Designing a minibinder against bacterial PhnB

The surface of PhnB covered by this binder consisted of a few strands and the loops around them, including a long, proline-rich loop. It presented a mixture of aromatic, aliphatic and charged side chains to two helices of a 63-residue minibinder.

Target, bacterial PhnB protein: MKIEPYLFFDGQAEEAMAFYEKALGAQREAAMRYADCPEPIPAEYMPPGGPQKILHGSLLIQGQRLMLSDGVPLESGGFRGFSLALQYDTEEQARAAFEHLSAEGRIIMPLGPTFFSPCYGMLFDRFGVQWMVMLAAESPPQA

Starting binder: SGRPLTPKERRRLQRYLKRLKEMFREVVKMLRETSSEENAVDYIRMLAMIAKFILDTERALRQ

Folding the sequences together gives this model.
Amino acid sequence: MKIEPYLFFDGQAEEAMAFYEKALGAQREAAMRYADCPEPIPAEYMPPGGPQKILHGSLLIQGQRLMLSDGVPLESGGFRGFSLALQYDTEEQARAAFEHLSAEGRIIMPLGPTFFSPCYGMLFDRFGVQWMVMLAAESPPQA
Amino acid sequence: SGRPLTPKERRRLQRYLKRLKEMFREVVKMLRETSSEENAVDYIRMLAMIAKFILDTERALRQ
Repeated sequence: MKIEPYLFFDGQAEEAMAFYEKALGAQREAAMRYADCPEPIPAEYMPPGGPQKILHGSLLIQGQRLMLSDGVPLESGGFRGFSLALQYDTEEQARAAFEHLSAEGRIIMPLGPTFFSPCYGMLFDRFGVQWMVMLAAESPPQA
Repeated sequence: SGRPLTPKERRRLQRYLKRLKEMFREVVKMLRETSSEENAVDYIRMLAMIAKFILDTERALRQ
């Protein structure tokens, strides 16, 4: 069984994929653009920026899949009601990811010690996706 | 995987790909016929998921 997130952007899916390749070492999988689909989608349902936008794409991030699309946006406040949690083996890895993800975004809680964790932070990235970045369980690894 | 498909497996995937494309076309028809914005958004997201399965199947057929 797998749980794999599917993020629906309003025209920025490809830009987001490029950002996560750099920030998280993600590897891009094949994508389909609106222009390349088996049957033309009516023009009134094109995402902002036209038919070159992403109907479906995905990334592998350390063997785990994140799916992305430029779907027709509902009138909404963007990405709400969830956060993506990254658990790293070392503080150095967590810090690198946090710094990259927070570029042009908004830091909610700076990465650092809390009363319950030696390394924890929260942010919205530049696309409005919320991330939690933390050190996995206890460090060091098992004895 | 990286192993070659048997002829039987290849034919099965080719039939599946054909069915996926037919389903994609049917959902586009539903999208054209709907007057509901909520249904339209649902149909677009279905098209994105069908696109995923098409791409996955095409990848399997290339190996």

All structures and changes in binding described here came from computer predictions, with nothing measured.

In the starting model, the binder's first helix followed the target's loop from Cys37 to Tyr45. Its second helix crossed the target's Tyr6 and Phe8 and reached the stretch from Ala30 to Met32. Each variant was made from, and compared with, the working design, meaning the best one up to that point. All replacements were in the binder.

1. Phe24Tyr, Leu31Arg, Arg32Lys and Ile54Ser together were predicted to destabilize the complex severely. No reliable bound arrangement emerged, so the new contacts were unknown. Previously, binder Phe24 had rested against the target's Cys37, Pro38, Glu39 and Leu55, Leu31 against its Pro42 and Tyr45, and Ile54 against its Met32, while binder Arg32 formed a salt bridge to its Glu39. Making several hydrophobic contacts more polar at once was a plausible cause, though no single replacement could be blamed.

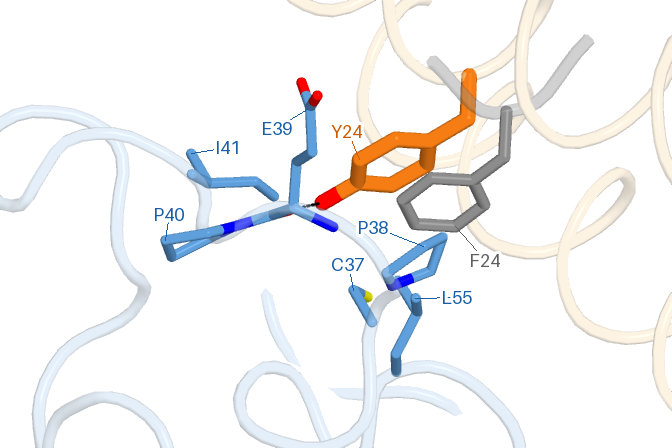
Phe24Tyr beside target Cys37, Pro38, Glu39 and Leu55, with the old side chain in gray, the new one in orange and target residues in blue. The close-ups each come from a single predicted structure, whose polar contacts are dashed; a bond that most other predictions lack is treated as absent in the text.

2. With Phe24Gly, Val28Thr, Arg45Ala and Ala48Val, the binder was predicted to bind worse. Gly24 lost the contacts that the ring had made from the first helix, and Ala45 gave up the target's Phe8, only grazing its Val72. Thr28 still met target Glu39, while Val48 touched target Tyr6 in place of Leu55. The missing ring was a likely contributor, but its effect was not isolated.

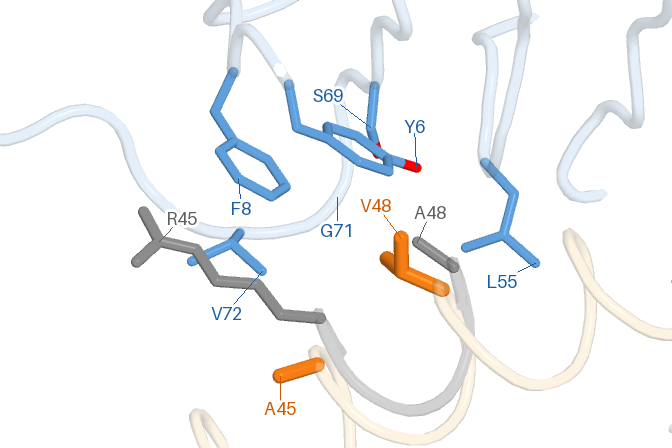
Ala48Val and Arg45Ala near target Tyr6, Phe8, Leu55 and Val72.

3. Ala48Tyr left predicted binding about the same and was not kept. In the second helix, the tyrosine retained alanine's contact with target Leu55 and added target Tyr6 and Phe8. Elsewhere, the binder lost contacts with the target's Pro42, Gly71 and Val72. There seemed to be room for a large side chain here, with the gains perhaps offset by those losses.

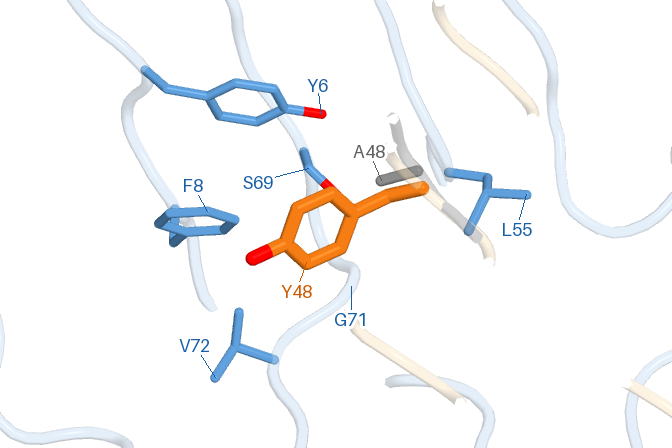
Ala48Tyr among target Tyr6, Phe8 and Leu55.

4. The pair Arg32Val and Ala51Leu was predicted to bind far worse, and the model could not place the binder with confidence. Valine could not reproduce Arg32's salt bridge to target Glu39 or its side-chain hydrogen bonding to the backbone of target Pro40. Leucine added bulk where Ala51, in the second helix, had sat against the target's Met32 and Leu55. Either change could have been responsible.

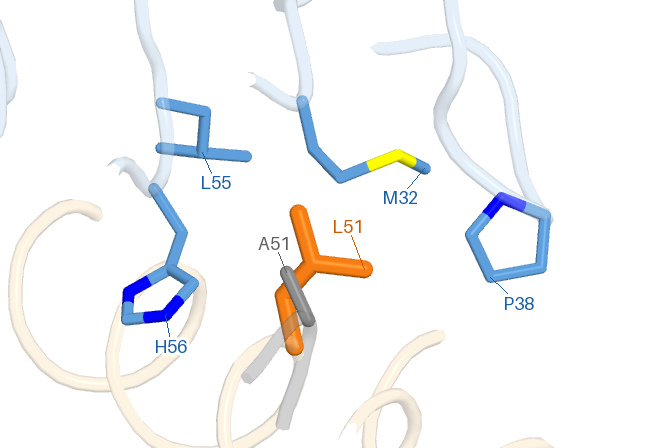
Ala51Leu next to target Met32, Leu55 and His56.

5. Leu31Asn with Arg45Glu was predicted to destabilize the complex. Asn31, late in the first helix, gained a hydrogen bond to target Tyr45 but no longer touched target Pro42, which binder Arg32 also lost. Glu45 remained against target Phe8. A hydrogen bond may have been poor compensation for nonpolar contact with the proline, although the charge reversal could also have mattered.

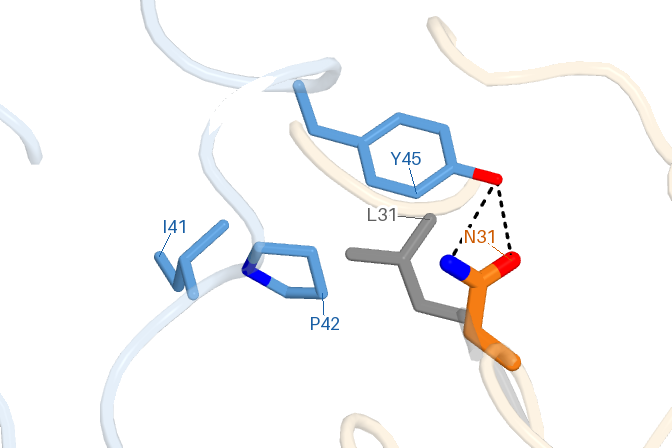
Leu31Asn beside target Ile41, Pro42 and Tyr45.

6. Asp42Ile and Lys52Ala made essentially no difference to predicted binding, and neither was retained. Both lay in the second helix, where position 42 had no consistent partner before or after. Ala52 still touched target His56 but lost lysine's contact with target Met67, suggesting that the long side chain was dispensable.

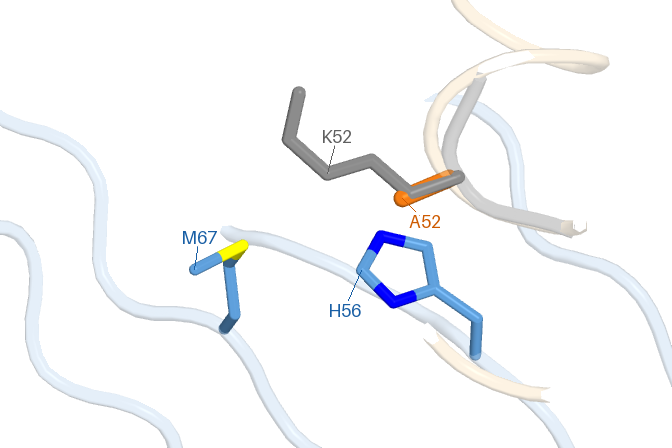
Lys52Ala near target His56 and Met67.

7. Lys52Gly was predicted to stabilize the complex, and this variant became the working design. Glycine left target Met67 and only brushed target His56, but new interactions appeared nearby. The backbone of binder Ala48 hydrogen-bonded to that histidine, binder Asp56 formed a salt bridge with target Arg65, and binder Arg59 formed one with target Glu29. Glycine usually costs helix stability, yet here it may have let the helix settle against the target in a way that even alanine had not allowed.

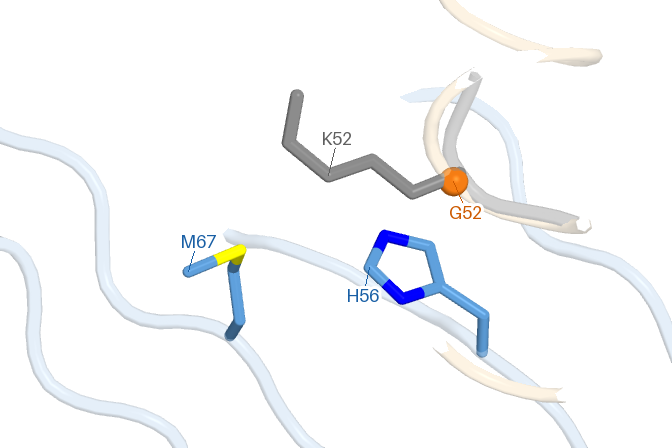
Lys52Gly near target His56 and Met67.

8. Combining Leu31Val with Ala51Lys was predicted to destabilize the complex greatly, leaving no trustworthy bound structure. Valine shortened the side chain that had reached the target's Pro42 and Tyr45. Lysine put a long, charged group where a methyl had met the target's Met32 and Leu55. Crowding at binder position 51 was again a possibility, though still unproven.

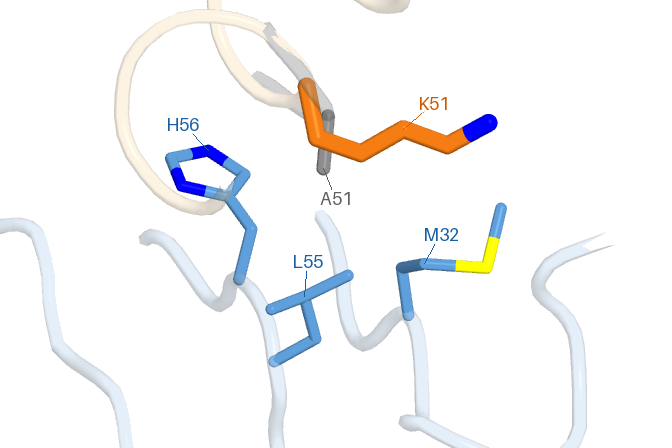
Ala51Lys beside target Met32, Leu55 and His56.

9. A variant carrying Phe24Asp, Arg32Ala, Ala51Asp and Leu55Met was predicted to bind much worse. Its position on the target was too uncertain for contacts to be read. It had lost the salt bridge to target Glu39 and placed carboxylates at two formerly hydrophobic contacts, one beside that same glutamate. It had also altered binder Leu55, which had covered the target's Ala30, Ala31 and Met32.

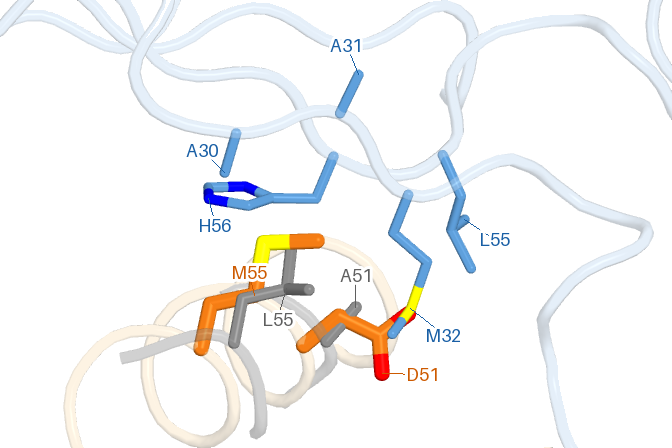
Leu55Met and Ala51Asp facing target Ala30, Ala31, Met32 and Leu55.

10. Tyr16Arg together with Ala48Lys was predicted to bind better, and both were carried forward. Position 16, in the first helix, stayed clear of the target. Ala48 had offered only contact with target Leu55 and a backbone hydrogen bond to His56. Lys48 lay along the target's Phe8, Leu55 and Ser69, hydrogen-bonding to its Tyr34 and Ser69 and to the backbone of its Leu55 and Asp70, while binder Arg45 lost Phe8. Lysine's nonpolar stem and hydrogen-donating tip seemed to suit this site better than tyrosine had, although the replacement was never tested alone.

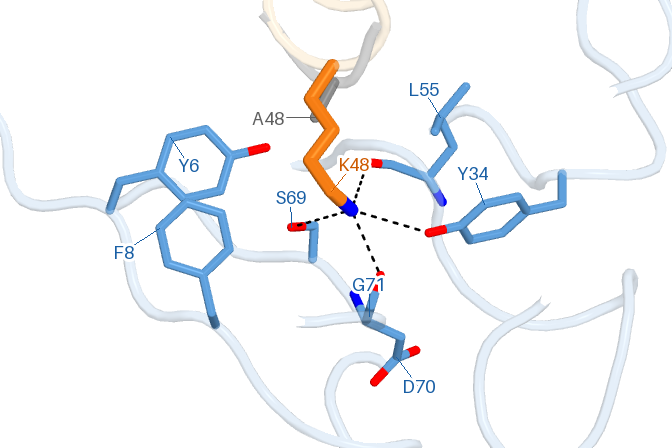
Ala48Lys among target Phe8, Tyr34, Leu55, Ser69 and Asp70.

11. Predicted binding was about unchanged by Met30Ala, so methionine stayed. Neither side chain at this first-helix position made lasting contact with the target, consistent with the lack of effect.

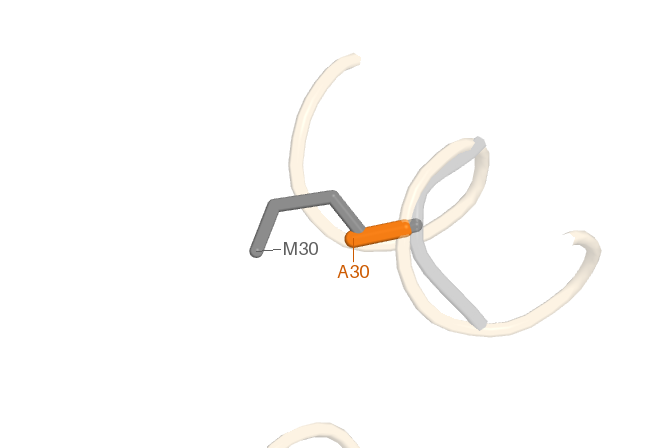
Met30Ala, with no target residue near enough to be drawn.

12. Leu31Met, Glu37Leu, Ala51Pro and Leu55Ile were together predicted to destabilize the complex sharply. Met31 added target Ile41 to its contacts, Leu37 stayed on target Leu74, and Pro51 added target His56. However, Ile55 kept only target Ala30, binder Ile54 left target Met32, and binder Lys48 lost its hold on target Leu55. Proline lacks the backbone NH needed within a helix, so distortion of the second helix was a reasonable suspicion.

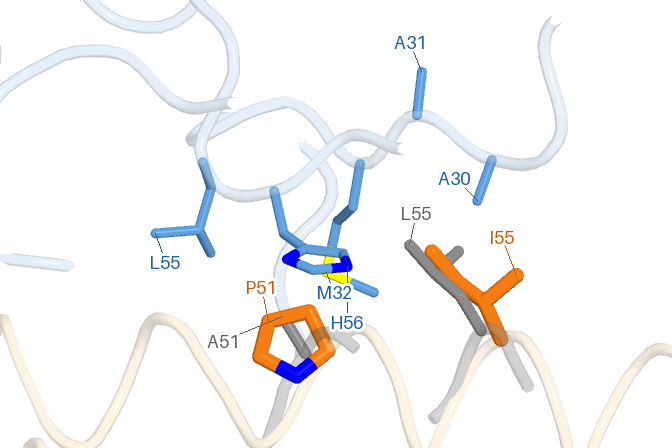
Leu55Ile and Ala51Pro near target Ala30, Met32, Leu55 and His56.

13. With Phe24His and Leu55Ile, the binder was predicted to bind far worse. His24 retained the target's Cys37 and Pro38 but lost its Glu39 and Leu55. This time Ile55 preserved all of leucine's partners, although the salt bridge from binder Asp56 to target Arg65 disappeared. The smaller, more polar ring may have filled its site poorly, but a cost from the β-branched isoleucine could not be excluded.

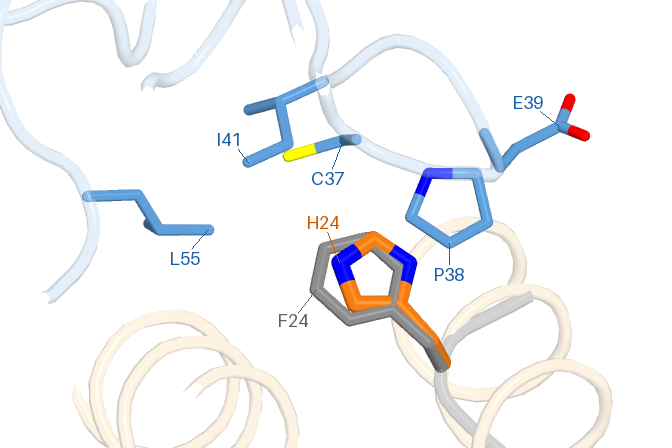
Phe24His beside target Cys37, Pro38, Glu39 and Leu55.

14. Ala51Gln alone was predicted to destabilize the complex strongly. Glutamine kept the target's Met32 and Leu55 and also reached His56, but other contacts suffered. Binder Ile54 lost target Met32, binder Leu55 lost target Ala31, and binder Lys21 lost target Pro38. Binder Asp56 also came near the like-charged target Glu29. This suggested a tight space in which a larger residue displaced the helix, in keeping with the earlier variants at position 51.

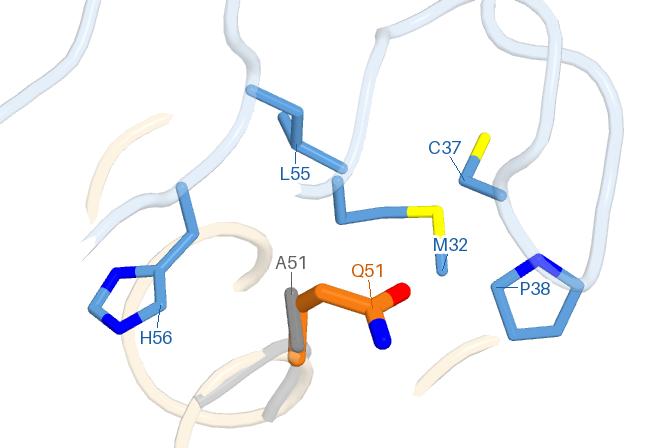
Ala51Gln against target Met32, Leu55 and His56.

15. Leu55Phe, toward the end of the second helix, was predicted to bind worse. The ring covered the same target residues as leucine, Ala30 through Met32. Nearby, binder Ile54 came off target Met32, and binder Ala51 exchanged target Leu55 for His56. The bulkier side chain apparently disturbed the fit of its neighbors.

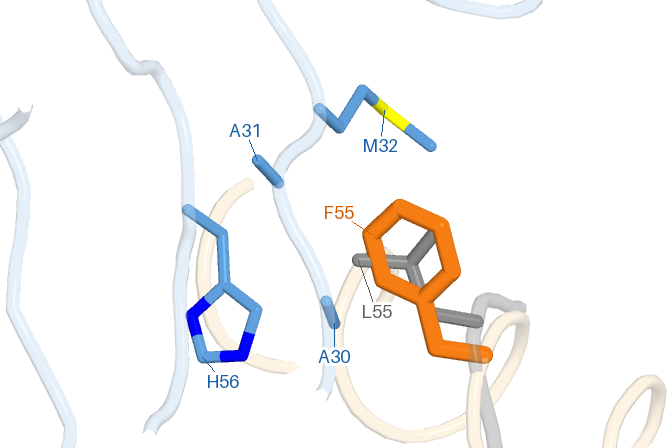
Leu55Phe over target Ala30, Ala31 and Met32.

16. For Leu55Tyr, the complex was predicted to be greatly destabilized. Of leucine's target partners, tyrosine held only Ala30. Binder Ala51 lost target Met32, and the bridge between binder Asp56 and target Arg65 broke. The hydroxyl probably worsened an already awkward aromatic fit by adding length and polarity.

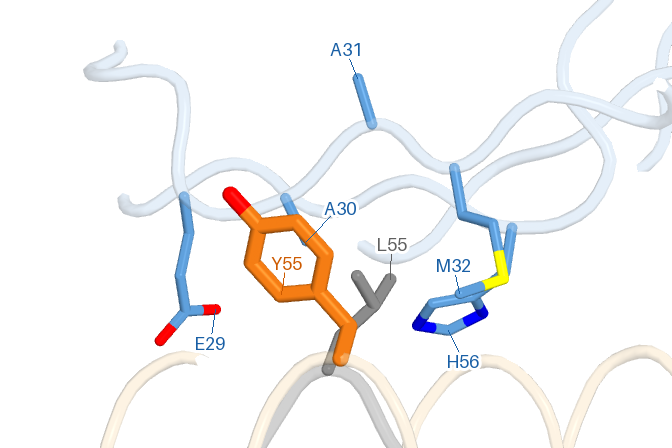
Leu55Tyr near target Glu29, Ala30, Ala31 and Met32.

17. The combination of Ala51Gly and Ile54Thr was predicted to bind worse. Gly51 lost target Leu55 and scarcely reached target Met32, while Thr54 still touched that methionine. Both replacements reduced the nonpolar surface around it, so alanine's methyl may have been useful, though the two effects could not be separated.

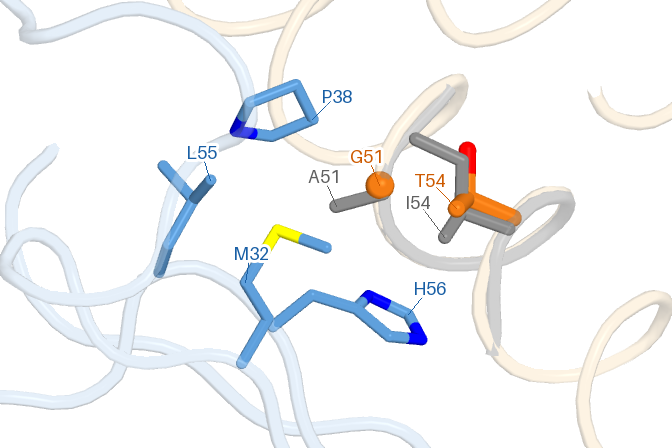
Ala51Gly and Ile54Thr around target Met32 and Leu55.

18. Ser35Gly, Glu37Arg, Glu38Arg and Phe53Asp were jointly predicted to stabilize the complex, and all four entered the working design. At the start of the second helix, Glu37 had touched target Leu74. Arg37 preserved that contact and added a salt bridge to target Glu75. Position 35 in the connecting loop and positions 38 and 53 in the helix had no regular target partners before or after. A better charge match was the most visible explanation, but the gain belonged to the set.

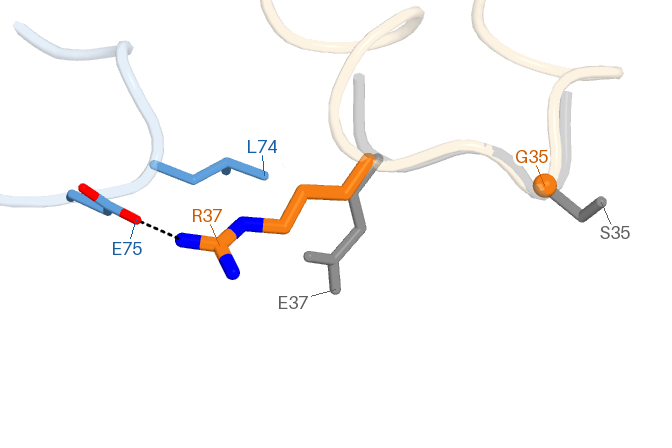
Glu37Arg and Ser35Gly, with target Leu74 and Glu75.

19. Asn39Asp was predicted to leave the stability of the complex about where it was, and it was not adopted. Neither residue at this site early in the second helix engaged the target consistently, so the added charge had no evident partner.

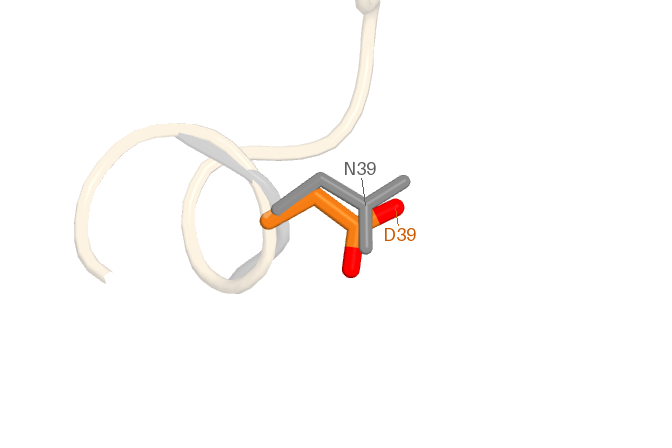
Asn39Asp, with no target residue within drawing range.

The best design overall was variant 18, carrying Tyr16Arg, Ser35Gly, Glu37Arg, Glu38Arg, Ala48Lys, Lys52Gly and Phe53Asp. It was predicted to bind far better than the starting binder, with a confidently modelled interface.

Final binder: SGRPLTPKERRRLQRRLKRLKEMFREVVKMLRETGSRRNAVDYIRMLKMIAGDILDTERALRQ

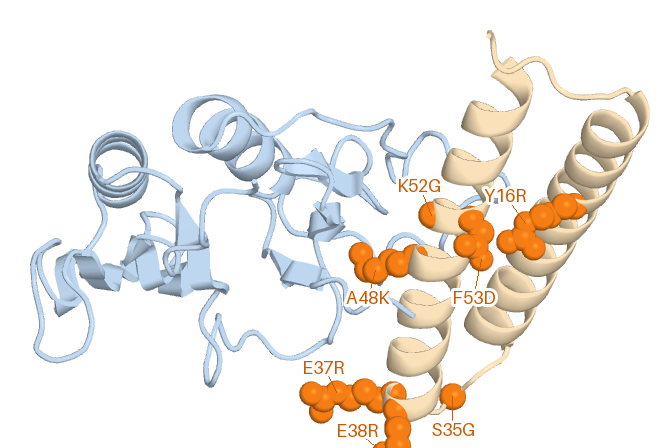
The whole final complex, with the target in pale blue, the binder in pale orange and side chains that differ from the start as orange spheres.

Along the target's proline-rich loop, the predictions favored keeping hydrophobic Phe24 and Leu31 in the binder, with Arg32 paired to target Glu39. Variants altering these were all predicted to bind worse, although each carried other replacements too.

In the second helix, they favored lysine at 48 to reach the hydrogen-bond acceptors around target Tyr34 and Ser69, and glycine at 52 opposite target His56. Around target Met32, they favored alanine at 51 and leucine at 55, with Ile54 alongside. At the edges, the preferred design matched charges, pairing binder Arg37, Asp56 and Arg59 with target Glu75, Arg65 and Glu29, respectively.

The predictions argued most clearly against larger residues at binder position 51 and aromatic rings at 55, and more tentatively against polar residues at 24 and 31. They rewarded added length at a site with room and polar partners, and disfavored it where the helix already lay close to the target.